# Nanobody variants against a VRR-NUC domain-containing protein

The target is a VRR-NUC domain-containing protein from unclassified Caudoviricetes.

Target sequence: MASGKEGKIQKECLEAGKKHPEVAWLDRSNSGKVRVRGGFLQLHEIGTPDLIGYTIDARVILIEIKDEDKYAKKNHSMSNEQIERLLDGKKRGAIAGCVCSVEQMYRVFNGEHVGLDDLTL

Starting nanobody, numbered sequentially along the chain: QVQLQESGGGLVQPGSSLRLSCAASGFGFEYFNMHWVRQAPGKGPEWVSSISIDGSTTNYATSVKGRFSISRDNPSKTLYLQMNSLRPEDSAVYYCARLALGSTSGTSTNFSYRGQGTQVTVSS

All structures and effects on binding described here are computed, and none has been tested by experiment.

## CDR1 and the polar contacts of CDR3

The first mutant carries Y31W in the binder's CDR1 and is strongly disfavored by the calculation relative to the starting design. Y31 rests against the target's H20, P21 and Y106 and makes a backbone hydrogen bond with N110. With tryptophan, the binder can no longer be placed reliably. The larger ring may not fit this site, although an uncertain model cannot establish that. The starting design remains the template, the best design so far, on which each new mutant is built and against which it is judged.

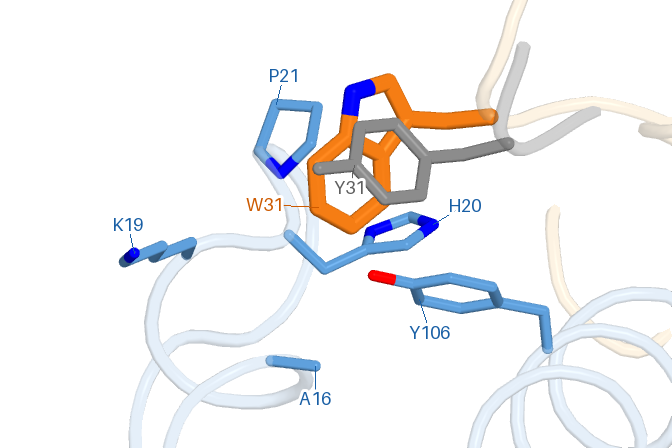
Y31W, with the old side chain in gray, the new one in orange, and target residues A16, K19, H20, P21 and Y106 in blue. Only one of the repeated predictions is pictured each time, with dashes for its possible hydrogen bonds; some don't hold up in repeat predictions, and the text doesn't count them.

S103D, in CDR3, is predicted to be advantageous. Serine only grazes the target's R59, N110 and G111, whereas aspartate forms a salt bridge with R59. Pairing a carboxylate with this positive side chain is the likely source of the gain. The binder's D54 also ceases to lie close to the like-charged E103 of the target, which may contribute. The mutant becomes the template.

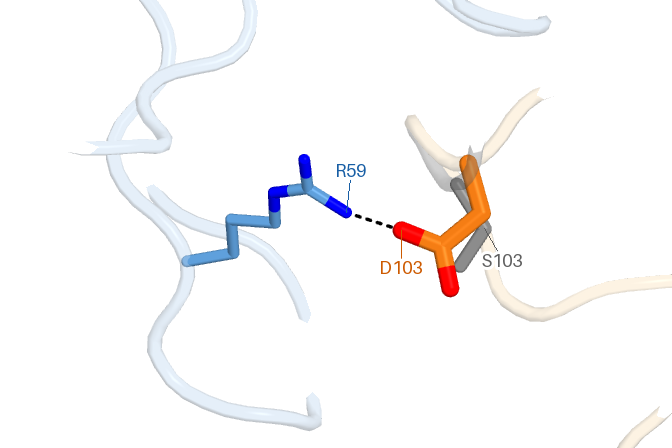
S103D beside the target's R59.

In CDR1, N33S is predicted to be severely damaging. N33 lies against the target's N110 and also makes a backbone hydrogen bond with it, while the serine mutant yields no dependable model of the complex. Serine is still polar, but it is shorter and probably cannot reproduce the fit of the amide. N33 stays.

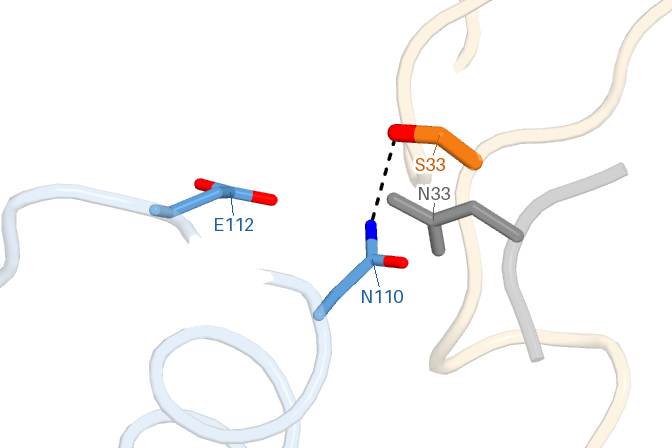
N33S with target residues N110 and E112.

The calculation strongly disfavors R98G, at the base of CDR3. R98 forms a salt bridge with E22 in a target loop. Glycine removes that side chain altogether, and the binder's position becomes uncertain. Loss of the charge pair is a natural explanation, though glycine may also loosen CDR3. The template keeps its arginine.

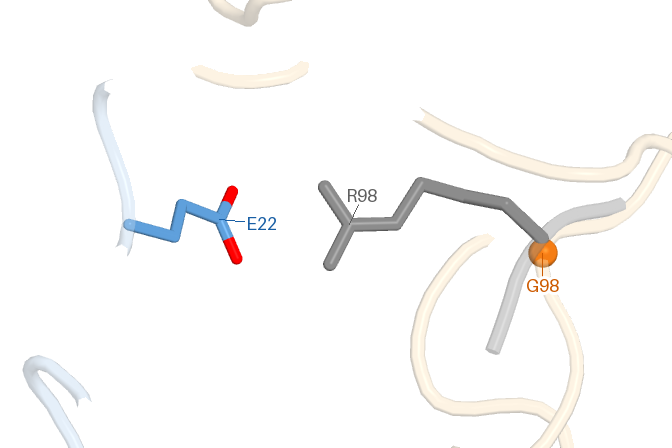
R98G laid onto the template's pose, with the target's E22.

D103E in the binder is predicted to be tolerated, with essentially no change. Glutamate makes the same salt bridge to the target's R59 as aspartate does. A long, flexible arginine can plausibly meet a carboxylate at either distance, so charge seems to matter more here than exact length. With nothing gained, D103 is retained.

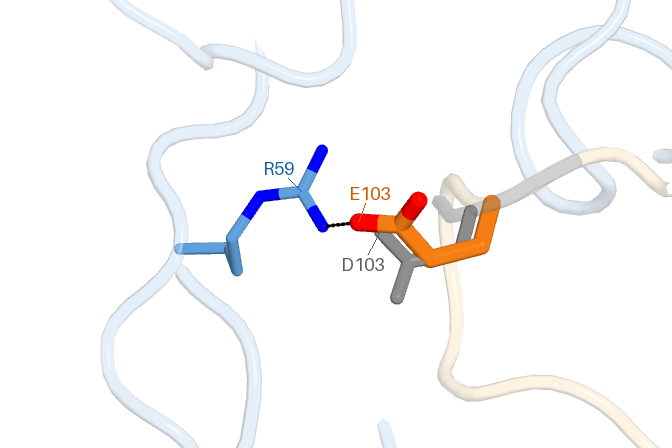
D103E next to R59 of the target.

The binder mutation N33D is predicted to be damaging. Aspartate preserves the backbone hydrogen bond with the target's N110 but loses the packing against that residue, and the binder's I53 loses contact with the target's Y106. Asparagine and aspartate are close in shape, which suggests that exchanging a neutral amide for a charge disturbs how this part of the binder sits. The mutation is not carried forward.

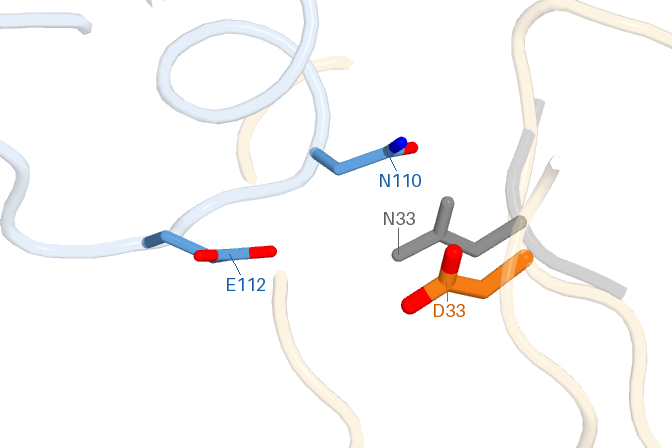
N33D with N110 and E112 of the target.

Y31D is heavily disfavored by the calculation. The binder gives up the ring that covers the target's H20, P21 and Y106, and no trustworthy bound arrangement emerges. A short, charged side chain is probably a poor partner for a surface made of rings, since it covers little of them and is costly to remove from water. Y31 remains.

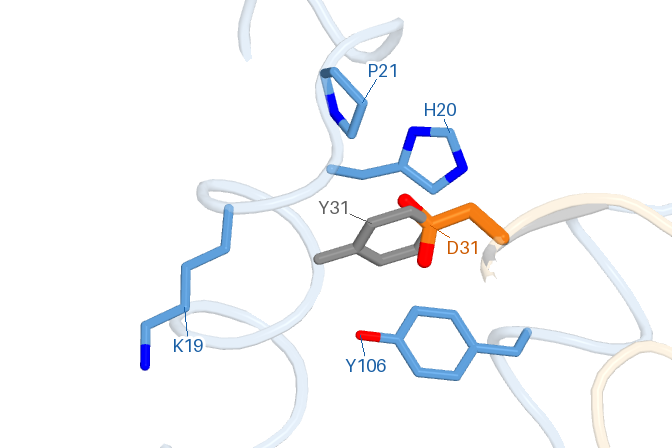
Y31D superimposed on the template's pose, with target residues K19, H20, P21 and Y106.

For the binder's D103T, the prediction is severe damage, and the template is unchanged. Neutral threonine cannot replace the salt bridge to the target's R59, and the modeled complex is too uncertain to show what it does instead. The result supports a role for negative charge here, although charge alone does not account for its size, since the starting serine is neutral too.

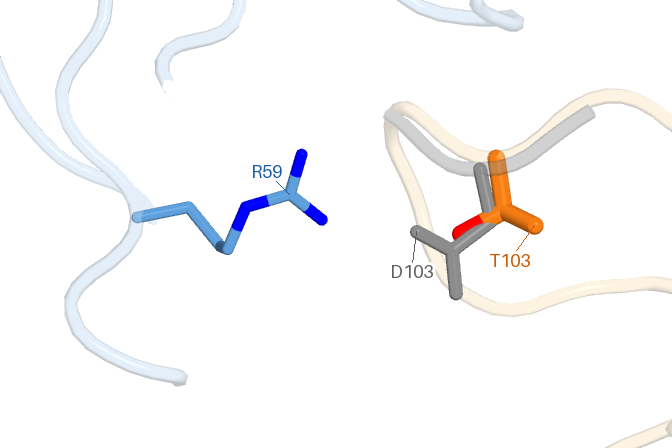
D103T and the target's R59.

## Packing around the target's H20 and Y106

F32H, in CDR1, is predicted to be tolerated and leaves the design about level with the template. Phenylalanine packs against the target's H20 and E22, while histidine makes only glancing contact with H20, E22 and N110. That so little changes suggests that close packing at this position is not a major support of the interface. F32 is kept.

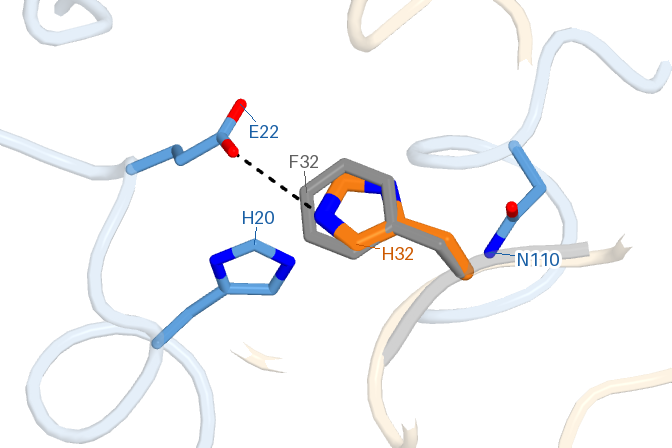
F32H among target residues H20, E22 and N110.

The calculation favors I53F, in CDR2. Both side chains lie against Y106 on a target helix, so the partner stays the same. A broad, flat phenyl ring may simply match the tyrosine better than a branched aliphatic group does. The gain comes even though the binder's D54 is once again near the target's negatively charged E103. F53 joins D103 in the template.

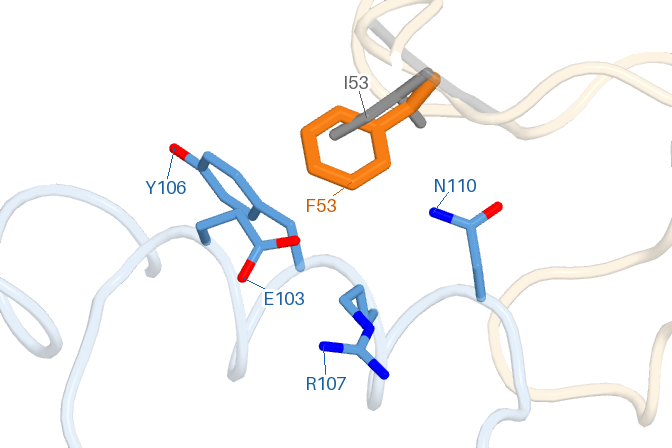
I53F with the target's E103, Y106, R107 and N110.

F32Y in the binder is predicted to be damaging. Tyrosine still packs against the target's H20, but a hydrogen bond to E22 replaces the packing against that residue. A new hydrogen bond need not be a net gain, because both partners must give up contacts with water. The hydroxyl could also interfere with how the target's E22 meets the binder's R98, but the contacts do not settle the cause. The template retains F32.

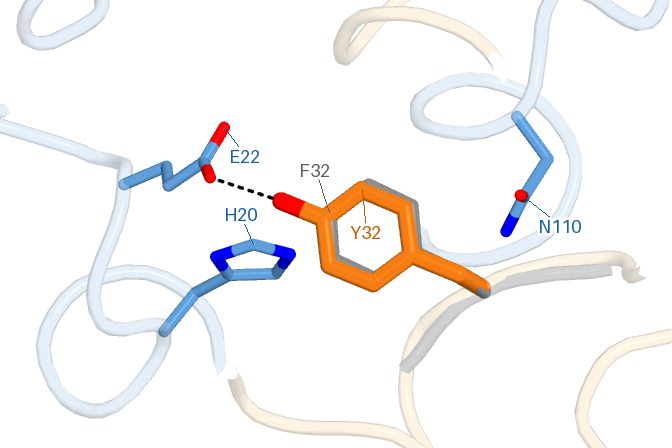
F32Y with target residues H20, E22 and N110.

L101I, in CDR3, is predicted to be advantageous. Like leucine, isoleucine nestles among the target's H20, E22, T55, I95 and F109 and makes a backbone hydrogen bond with R59. The unchanged contacts do not explain the improvement. One possibility is that branching closer to the backbone suits the shape of this partly hydrophobic site. I101 is carried forward along with F53 and D103.

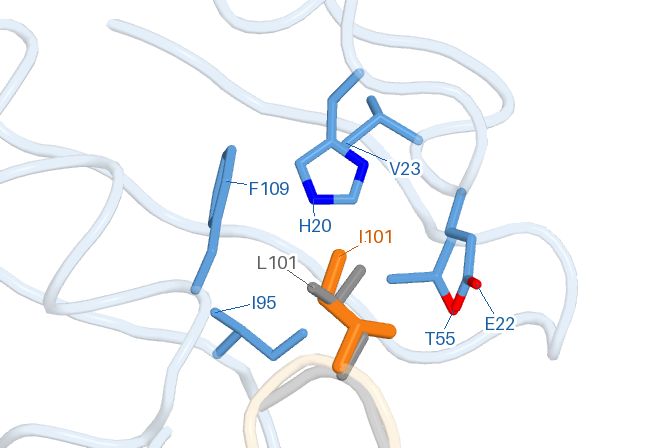
L101I among the target's H20, E22, V23, T55, I95 and F109.

When F32Y is made on the template containing I101, the calculation strongly disfavors it. The exchange is the same as before: the ring stays against the target's H20, and packing on E22 gives way to a hydrogen bond. Binder residues 32 and 101 both touch these target residues, so isoleucine may leave less freedom to accommodate the hydroxyl, though the contacts show no reason for the larger penalty. F32 again stays.

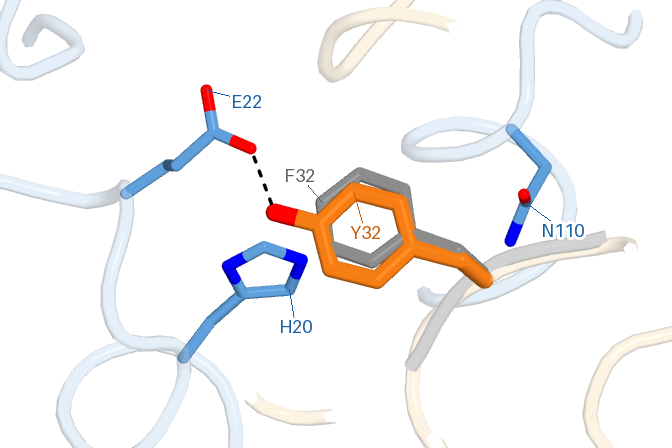
F32Y in the I101 template, with the target's H20, E22 and N110.

## The target's P21, Y106 and R59

G28S, in CDR1, is predicted to be highly damaging. Glycine scarcely reaches the target's P21, whereas serine packs against it. Elsewhere, the binder's F53 gains contact with the target's E103, and its I101 gains a backbone hydrogen bond with the target's E22. These added contacts do not explain the loss. Glycine can adopt backbone angles that are strained in other residues, and the loop may depend on that freedom. G28 is retained.

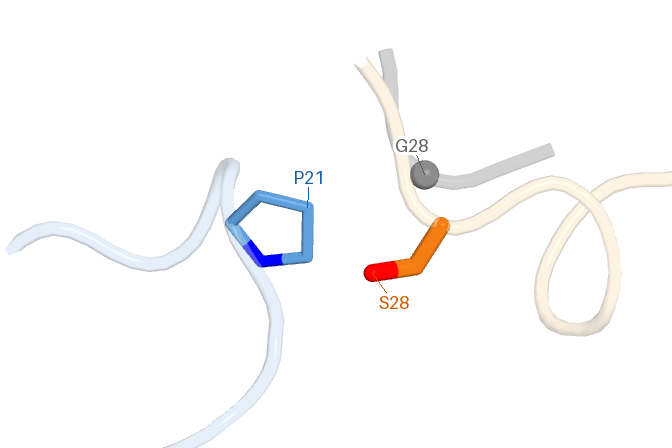
G28S beside P21 of the target.

F53L in the binder is disfavored by the calculation. Leucine still touches the target's Y106, but the binder's I101 no longer packs against the target's H20. Both leucine and isoleucine thus fare worse than phenylalanine at position 53, which suggests that the ring's size or flatness adds something beyond hydrophobicity. The template keeps F53.

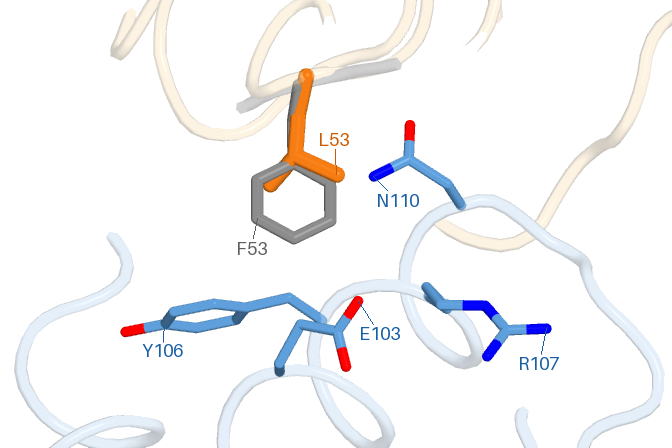
F53L with target residues E103, Y106, R107 and N110.

In CDR1, Y31M is predicted to be damaging. Methionine keeps the contacts with the target's H20 and Y106 and the backbone hydrogen bond with N110, but trades P21 for K19. Other binder residues adjust: F32 packs against the target's P21 instead of E22, F53 reaches the target's E103, and I101 adds a backbone hydrogen bond with the target's E22. A flexible hydrophobic chain appears to be only a partial substitute for the tyrosine ring, and Y31 stays.

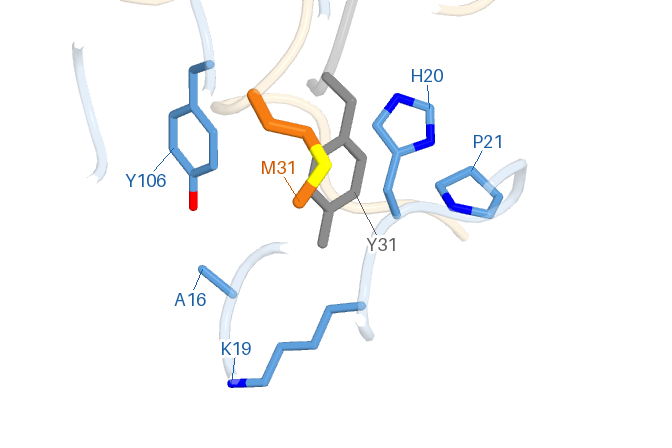
Y31M with the target's A16, K19, H20, P21 and Y106.

The calculation disfavors D103V in CDR3, so the mutation is dropped. The salt bridge disappears, and valine merely brushes the target's R59, F109, N110 and G111. Serine, threonine and valine all fall short of aspartate while glutamate matches it, which points to negative charge as the useful property. The contacts leave open why valine costs less than the similarly shaped threonine, which is judged against a different template.

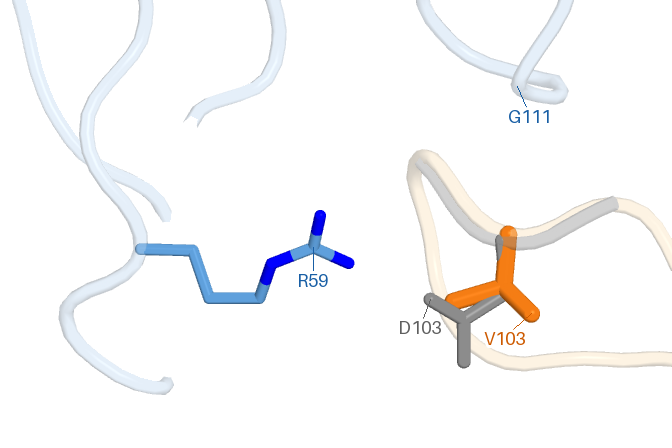
D103V with R59 and G111 of the target.

## The interface as a whole

The best design in the series carries I53F, L101I and S103D. The calculation strongly favors it over the starting nanobody, and its interface is predicted with confidence.

Its sequence is: QVQLQESGGGLVQPGSSLRLSCAASGFGFEYFNMHWVRQAPGKGPEWVSSISFDGSTTNYATSVKGRFSISRDNPSKTLYLQMNSLRPEDSAVYYCARLAIGDTSGTSTNFSYRGQGTQVTVSS

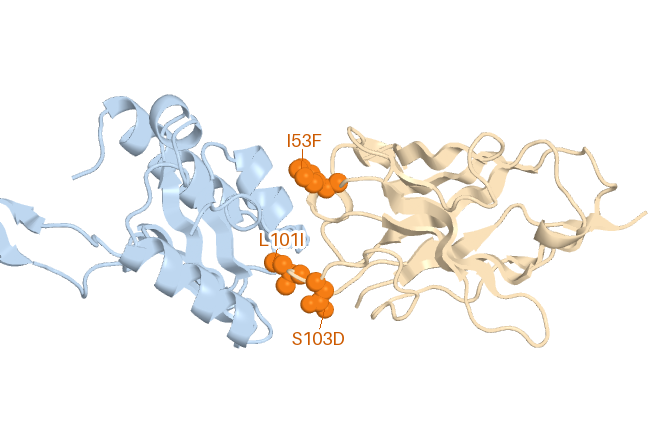
The whole final complex, with the target in pale blue, the binder in pale orange, and the side chains from I53F, L101I and S103D as orange spheres.

The predictions favor a binder that combines well-fitted packing with complementary charges. In CDR3, this means arginine at 98 opposite the target's E22, and aspartate or glutamate at 103 opposite the target's R59. At 101, isoleucine is preferred to leucine for the target site lined by H20, E22, T55, I95 and F109. The binder's G102 also shares a main-chain hydrogen bond with the target's F109, and its T104 rests on the target's G111, though neither position is varied here.

In CDR1 and CDR2, the predictions favor tyrosine at 31 against the target's H20, P21 and Y106, phenylalanine at 53 against that same Y106, and the neutral amide of asparagine at 33 beside the target's N110. Binder position 32 accepts phenylalanine or histidine, and position 28 does much better with glycine than with serine.

The binder changes to avoid, by these predictions, are removing the charge at 98 or 103, replacing Y31 with tryptophan, aspartate or methionine, shortening or charging N33, and using leucine or isoleucine at 53. Tyrosine at 32 and serine at 28 are also disfavored, even though each makes a new interaction with the target in the model.